# Designing an antibody against a Stenotrophomonas DUF2384 domain-containing protein

Target sequence: MMTIPTDELSREELSGSALRAFFNLAARWQLSGPQQRALLGSPPDAFYEAWARGAYEHIDAEVLVRISYLLGIYKALHILLPDPIQADGWIRRPNMAPMFAGNTVLDFICRGGLRELRDVRSYLDGQHVST

Starting antibody Fv (heavy chain H: and light chain L:, each numbered sequentially): VH: QVQLVQSGAEVKKPGASVKVSCKASGYISIVDDISWVRQAPGQGLEWMGVIDPEGNTTYAQKLQGRVTMTTDTSTSTAYMELRSLRSDDTAVYYCARILFFIIDVWGQGTTVTVSS VL: DIQMTQSPSSLSASVGDRVTITCRASEDISIFLSWYQQKPGKAPKLLIYAANLLQTGVPSRFSGSGSGTDFTLTISSLQPEDFATYYCQQDLRGYTFGQGTKLEIK

Structure prediction before any mutation:
């Protein structure tokens, strides 16, 4: 879902919770700093560094939408792949599906924007029927 | 600030139906999944089901066939209808927003009493 | 449905005590576990999500741990406002709750 609360206080509370979840995800996927910044939409380094240390300022709606997709991808993987090692490693494994053409999904979403995140989410949603 | 405001208390007889509303305020529209949870007097929380913004539902197995969840996006309101009420359906009924796969906002609750 | 089992069902403690409550899932739920606090007559309040992440505005004396099937909520130094019922809840498949743990003042 893409609608973001317009209440400034509510947005600040939501931003903190979302970013803590993102950094938890980043640790589980063993993301590098550059990969984390790319997934957050390539914010200025000073903003990223502040967020990483728990200072949640200057967070726009696109960052929250990106985090929503990433958390959705993470959850979908754990539904599809009951083995946590397989689920957490999936994004780094080369993927031969036409959309990924032998590249890793992590590379695909780090180079892309919201569209690529949406495409991965849709790809995974199409897979859950087989389980 | 984000709030879920539910309709008022209901008193019903066995065999009747109840429809509880849940209006989102403090944001533009219903943006995420809405979950319904009930709590019988002195008992724990019981998940009833969930509806997504597209109207797709998943119901708890115990309630399948007796419950219907809907949304009206034009009014930012979710609804839960429970049919064929029994005395053990007496409970406080909560709606709750699911954001980032967590329940982060709860309605104030709606007391439904089923008695003859 | 994934079943969530809490232990203990109730406990008595004094202000300042360290309290732990456990939750076990019937199958591996990874980190998809939340903890809620509920006071009489009120809706539940989210404390912990994703097993160990503290919700905004929740005091740091609350902490969560675990993954897979076994999870723990800890209150490091109990305060008067912490006497309540606590629930765990999984959100991997559906949103099932544990039966609750009532924390009472000794």
């Amino acid at each position: 879902m893409m609608t973001i609360p317009t209440d400034e206080l509510s947005r600040e509370e939501l931003s903190g919770s979302a970013l803590r979840a993102f950094f938890n995800l980043a640790a589980r996927w063993q993301l590098s700093g550059p990969q984390q910044r790319a997934l957050l939409g390539s914010p200025p380094d000073a903003f990223y560094e502040a967020w990483a240390r728990g200072a949640y300022e200057h967070i726009d709606a696109e960052v929250l939408v990106r985090i929503s997709y990433l958390l959705g991808i993470y959850k979908a993987l754990h539904i599809l792949l009951p083995d946590p090692i397989q689920a957490d490693g999936w994004i780094r494994r080369p993927n031969m599906a036409p959309m990924f053409a032998g590249n890793t999904v992590l590379d695909f979403i780090c180079r892309g924007g919201l569209r690529e995140l949406r495409d991965v989410r849709s790809y995974l949603d199409g897979q859950h029927v087989s389980t | 600030q984000v709030q879920l405001v539910q309709s008022g208390a209901e008193v019903k007889k066995p065999g009747a139906s109840v429809k509880v509303s849940c209006k989102a305020s403090g944001y533009i529209s219903i943006v995420d999944d809405i979950s319904w949870v009930r709590q019988a007097p002195g008992q724990g929380l019981e998940w009833m089901g969930v509806i997504d913004p597209e109207g797709n539902t998943t119901y708890a197995q115990k309630l399948q066939g007796r419950v219907t969840m809907t949304t009206d996006t034009s009014t930012s309101t979710a609804y839960m209808e429970l049919r064929s009420l029994r005395s053990d359906d007496t409970a406080v009924y909560y709606c709750a927003r699911i954001l980032f796969f967590i329940i982060d906002v709860w309605g104030q609750g709606t007391t439904v009493t089923v008695s003859s | 449905d994934i079943q969530m089992t809490q232990s203990p069902s109730s406990l008595s403690a004094s202000v300042g005590d360290r309290v732990t409550i456990t939750c076990r899932a019937s199958e591996d739920i990874s980190i998809f576990l939340s903890w809620y606090q509920q006071k009489p007559g009120k809706a539940p309040k989210l404390l912990i999500y994703a097993a160990n992440l503290l919700q905004t505005g929740v005091p740091s004396r609350f902490s969560g741990s675990g993954s897979g099937t076994d999870f723990t909520l800890t209150i490091s130094s109990l305060q008067p406002e912490d006497f309540a019922t606590y629930y765990c809840q999984q959100d991997l498949r559906g949103y099932t709750f544990g039966q609750g743990t009532k924390l009472e003042i000794k």

All structures and binding effects described here were predicted by computation, and none was measured in a laboratory.

## CDR-H1 and the target's N-terminus

The substitution H:I28->T was predicted to boost binding. In CDR-H1, isoleucine had packed against target T3, whereas the smaller, polar threonine kept no steady contact. Neighboring H:Y27 also lost its packing on target P5. These losses did not explain the gain, but the design became the running best.

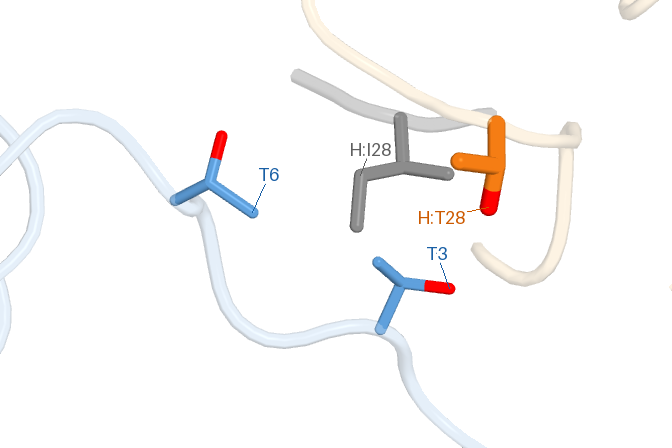
H:I28->T near target T3 and T6, with the old side chain in gray, the new one in orange and target residues in blue. Each close-up shows one of several predicted models, with close polar atoms joined by dashes; a bond that most other predictions lack is treated as absent in the text.

## The light-chain loops and the target's helices

Combining L:F32->E with L:R93->D left the design far behind the running best in the prediction. L:F32 in CDR-L1 had packed against target Y74, K75 and H78, and L:R93 in CDR-L3 had hydrogen-bonded to the backbone of target I79. The variant could not be placed reliably on the target. Two acidic groups may have been poor replacements for an aromatic surface and a hydrogen-bond donor, though their effects could not be separated. Both were discarded.

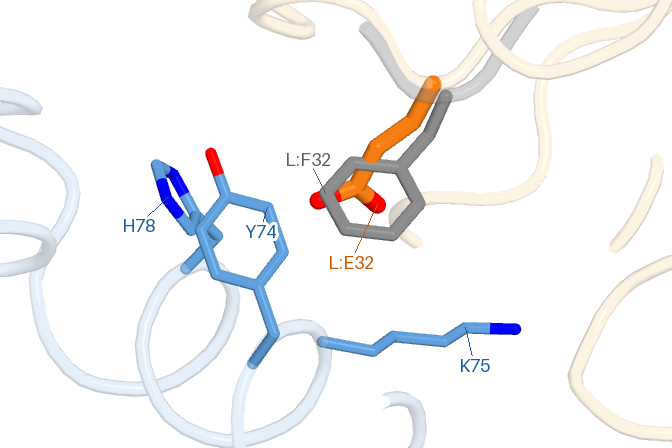
L:F32->E beside target Y74, K75 and H78, with the variant overlaid on the earlier design's pose.

A design carrying L:T56->A and L:Y95->F was inferior by the score and was set aside. L:T56 in CDR-L2 had packed on target E13 and hydrogen-bonded to R20, which alanine only grazed. In CDR-L3, L:Y95 had brushed target K75, and phenylalanine made no lasting contact. Each substitution removed a hydroxyl, and the lost bond to R20 was a plausible cost.

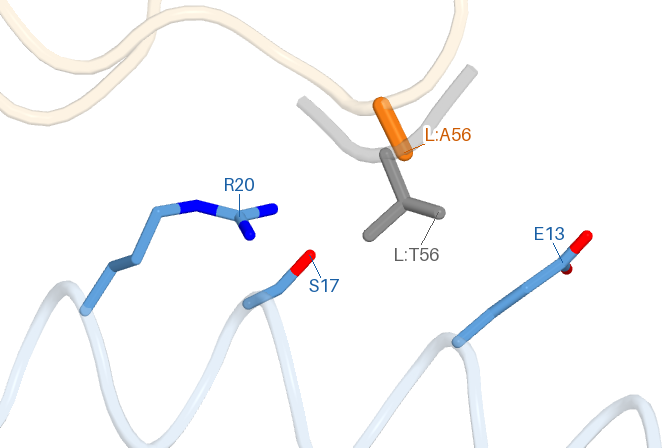
L:T56->A with target E13, S17 and R20.

## CDR-H3 at target L14

H:L99->Q came out about level with the running best in the prediction. Glutamine packed on target L14 as leucine had, and the adjacent H:F100 added a contact with target I67. This CDR-H3 position apparently did not require a purely hydrophobic side chain. Leucine was kept.

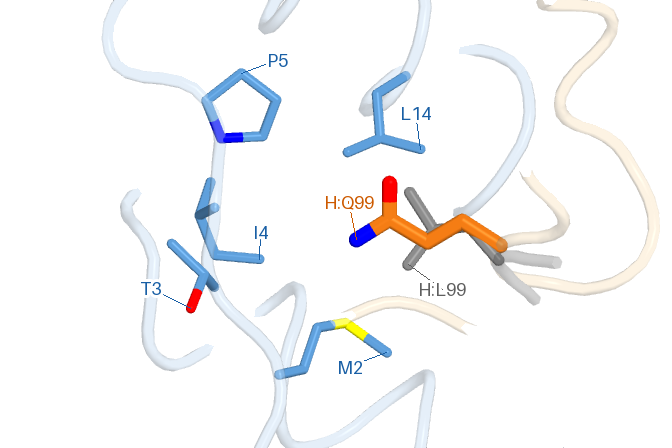
H:L99->Q with target L14 and the segment from M2 to P5.

## CDR-L1 and CDR-L2

With L:L54->V, predicted binding was essentially unchanged. L:L54 in CDR-L2 had hydrogen-bonded to target R20 through its backbone, while valine was only in faint contact with that residue. This particular bond therefore seemed to contribute little. The running best stayed as it was.

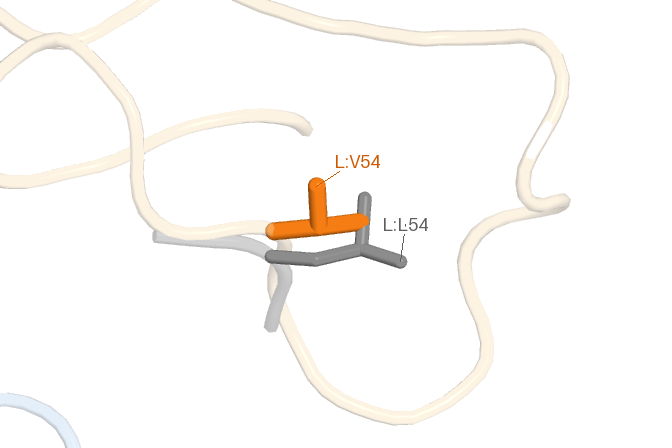
L:L54->V, with no target residue near enough to be drawn.

Together, L:I31->P and L:Q55->Y were predicted to diminish binding. Proline preserved the isoleucine's packing on target R28 and Y74, but tyrosine gave up the glutamine's hydrogen bond to target S17 and merely skimmed L14, S17 and R20.

Elsewhere, L:D91 gained a salt bridge to target K75. Against that, H:Q1 lost its backbone hydrogen bond to target D7, L:S30 its packing on H78, and L:R93 its bond to the I79 backbone. A more constrained loop or a bulkier ring might have disturbed the wider fit, and neither substitution was retained.

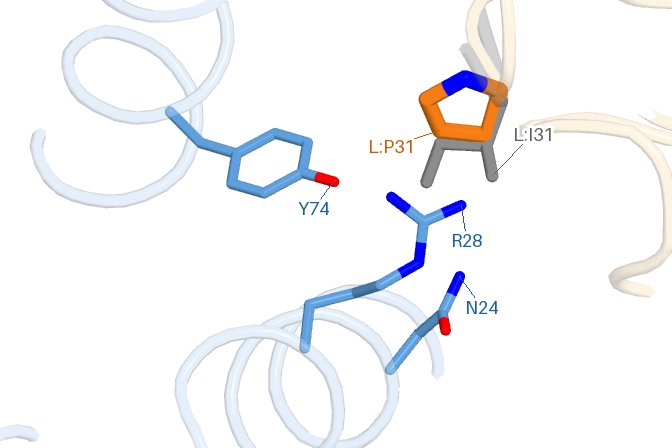
L:I31->P with target N24, R28 and Y74.

## CDR-H3 and the neighboring loops

The pair H:L99->N and H:F100->H was far inferior by the score. H:F100 had lain against target M2, L14, A18, S68 and L71, a mostly nonpolar patch. Histidine kept the L71 packing and hydrogen-bonded to S68, while asparagine scarcely reached the leucine's former partner, L14. The antibody also shifted on the target. Since polar glutamine had been tolerated at H:99, the loss of phenylalanine was the likelier cause. The pair was dropped.

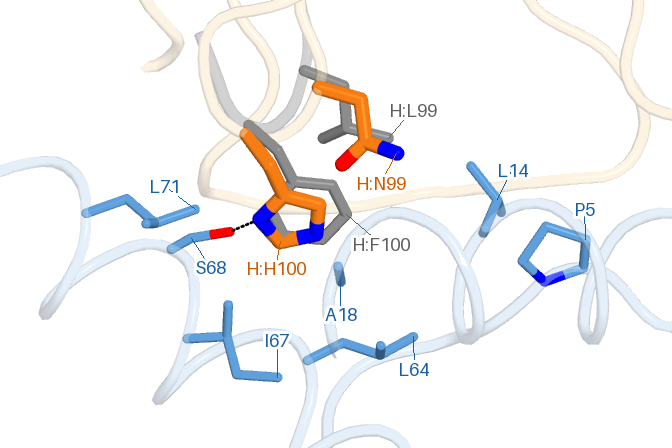
H:F100->H and H:L99->N among target residues including L14, A18, S68 and L71.

H:F101->W with L:T56->I was predicted to diminish binding sharply. Tryptophan packed on target L71, just as phenylalanine had. Isoleucine packed on target G16 and R20, replacing threonine's E13 contact and R20 hydrogen bond. Losing that bond again may have mattered, as may the larger ring, but the contacts did not account for so steep a fall. Neither substitution was carried forward.

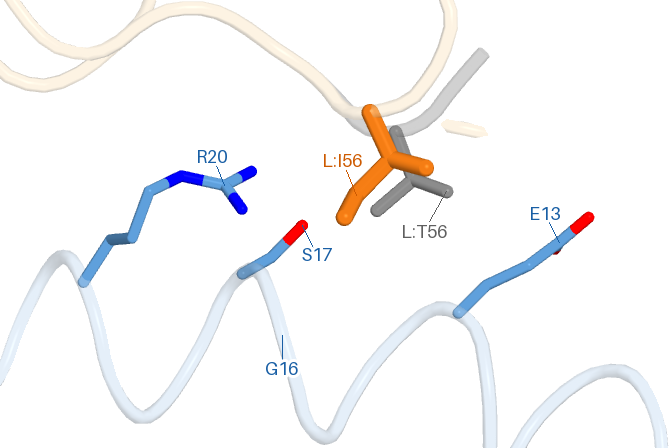
L:T56->I with target E13, G16, S17 and R20.

The design with H:L99->A and H:F101->Y came out ahead in the prediction. Alanine kept only a light touch on target L14, where leucine had packed. Tyrosine retained the phenylalanine's contact with target L71 and also packed on K75. A ring with a polar tip could suit a site between a leucine and a lysine, although the smaller residue at H:99 might also have helped. Both substitutions entered the running best.

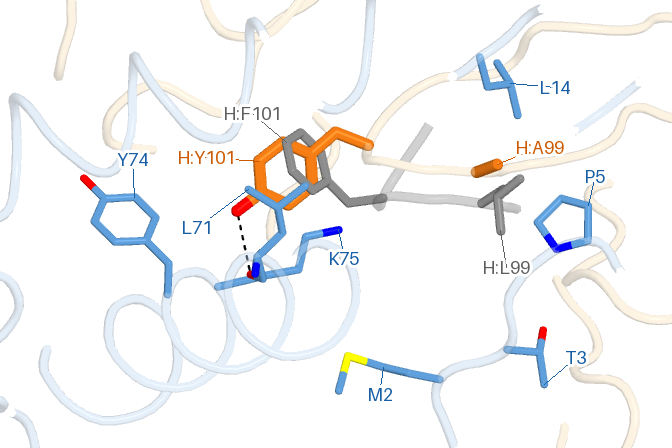
H:F101->Y and H:L99->A with target residues including L14, L71, Y74 and K75.

## CDR-H1 and CDR-H2

Introducing H:V31->H and H:E54->I gave a design that was inferior by the score. The backbone of H:V31 had hydrogen-bonded to target T3, whereas histidine only packed there. In CDR-H2, glutamate had grazed target M1, and isoleucine found no consistent partner. Trading away polar contact near the N-terminus may have been unfavorable. The running best was kept.

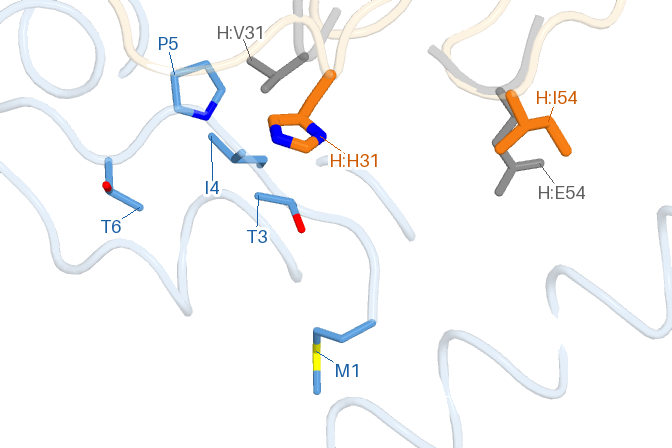
H:V31->H and H:E54->I near the target segment from M1 to T6.

## The tip of CDR-H3 and the adjacent light chain

H:F100->H, combined with the reversion H:Y101->F, came out far behind in the prediction. H:F100 had packed on target L14, A18, I67, S68 and L71, but histidine held only L14. Position H:101 kept target L71 and lost K75, and the antibody's placement shifted. Both designs with histidine at H:100 had moved and fared much worse, suggesting that this patch preferred a nonpolar ring, although neither tested that substitution alone. This pair was also discarded.

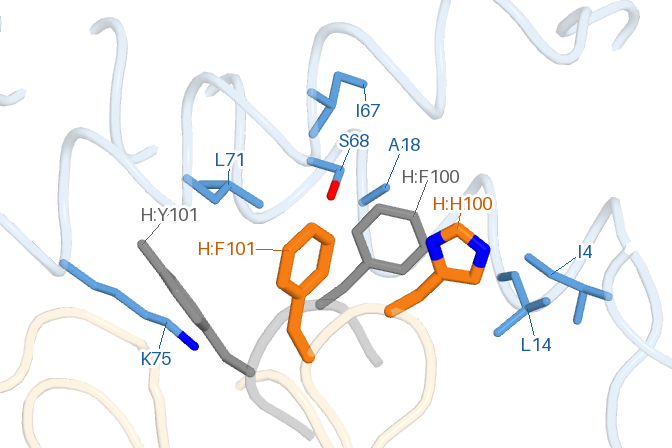
H:F100->H and H:Y101->F with target residues including L14, A18, I67, L71 and K75.

For H:Y101->R with L:I31->L, the prediction was greatly diminished binding. Tyrosine had packed on target L71 and K75, and isoleucine on target R28 and Y74. No dependable binding arrangement emerged, so the new contacts were unknown. A positive charge beside K75 could have been repelled, though the leucine's different branching might have contributed. The running best was unchanged.

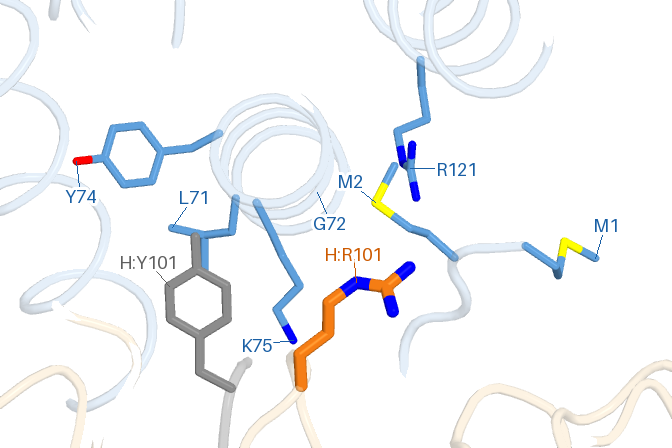
H:Y101->R near target L71, Y74 and K75, with the variant overlaid on the earlier design's pose.

Pairing H:Y101->L with L:A50->T put the design behind in the prediction. Leucine packed on target L71 and K75 as tyrosine had, and threonine, like alanine, only brushed target N24. L:Y95 gained a hydrogen bond to target K75, while L:L54 lost its backbone bond to R20. The contacts offered no clear explanation, although a flat ring may have fitted better than leucine. Neither substitution was adopted.

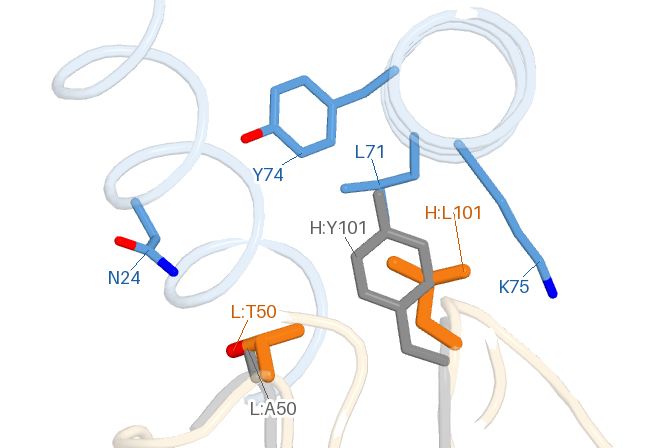
H:Y101->L and L:A50->T with target N24, L71, Y74 and K75.

## CDR-H1 around target T3

A design with H:I30->P and H:D32->S was superior by the score. Neither isoleucine nor proline at H:30 made steady contact with the target. Serine packed on target T3, which aspartate had hardly reached. A small, neutral side chain may have allowed a closer approach, and proline may have helped shape the loop. Both were carried forward.

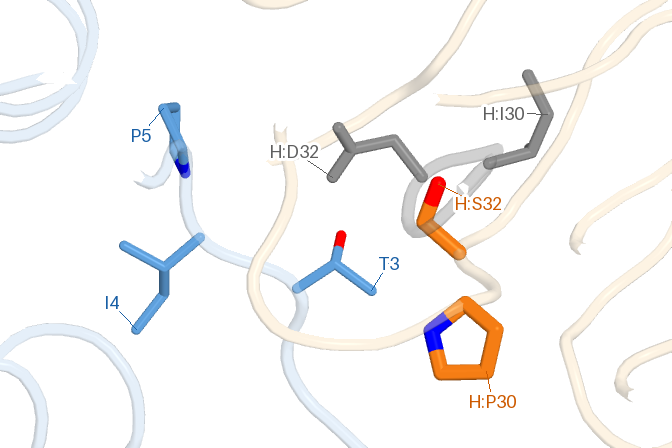
H:D32->S and H:I30->P with target T3, I4 and P5.

## The whole interface

That design was the best overall and came out far ahead of the start in the prediction, with a confidently modelled interface. It carried H:I28->T, H:I30->P, H:D32->S, H:L99->A and H:F101->Y, and its light chain was unchanged.

Final sequence: VH: QVQLVQSGAEVKKPGASVKVSCKASGYTSPVSDISWVRQAPGQGLEWMGVIDPEGNTTYAQKLQGRVTMTTDTSTSTAYMELRSLRSDDTAVYYCARIAFYIIDVWGQGTTVTVSS VL: DIQMTQSPSSLSASVGDRVTITCRASEDISIFLSWYQQKPGKAPKLLIYAANLLQTGVPSRFSGSGSGTDFTLTISSLQPEDFATYYCQQDLRGYTFGQGTKLEIK

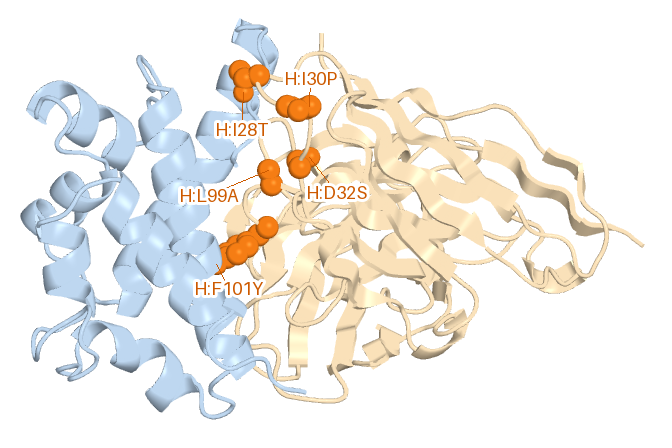
The whole final complex, with the target in pale blue, the antibody in pale orange and side chains that differ from the start as orange spheres.

In this model, the target's N-terminal loop lay along CDR-H1. H:G26 hydrogen-bonded to target T6 and H:T28 to the I4 backbone, while H:R97 of CDR-H3 bonded to T3. The predictions favored threonine at H:28, and proline with serine at H:30 and H:32.

For the target's helices, they favored phenylalanine at H:100, covering the patch around L14, A18, L64, I67 and L71. Tyrosine suited H:101, where it packed on target L71 and K75 and hydrogen-bonded to the L71 backbone. H:99 did not need a large hydrophobic residue.

On the light chain, the favored design kept an aromatic L:F32 against target Y74, K75 and H78, an acidic L:D91 paired with K75, and L:R93 bonded to the I79 backbone. L:Y49, L:Q55 and L:T56 supplied hydrogen bonds around target S17 and R20.

The predictions disfavored designs with histidine at H:100, with tryptophan, arginine or leucine at H:101, with acids at L:32 and L:93, or without the small polar side chains at L:55 or L:56. Each of these warnings came from paired substitutions, so none established the cost of a single residue.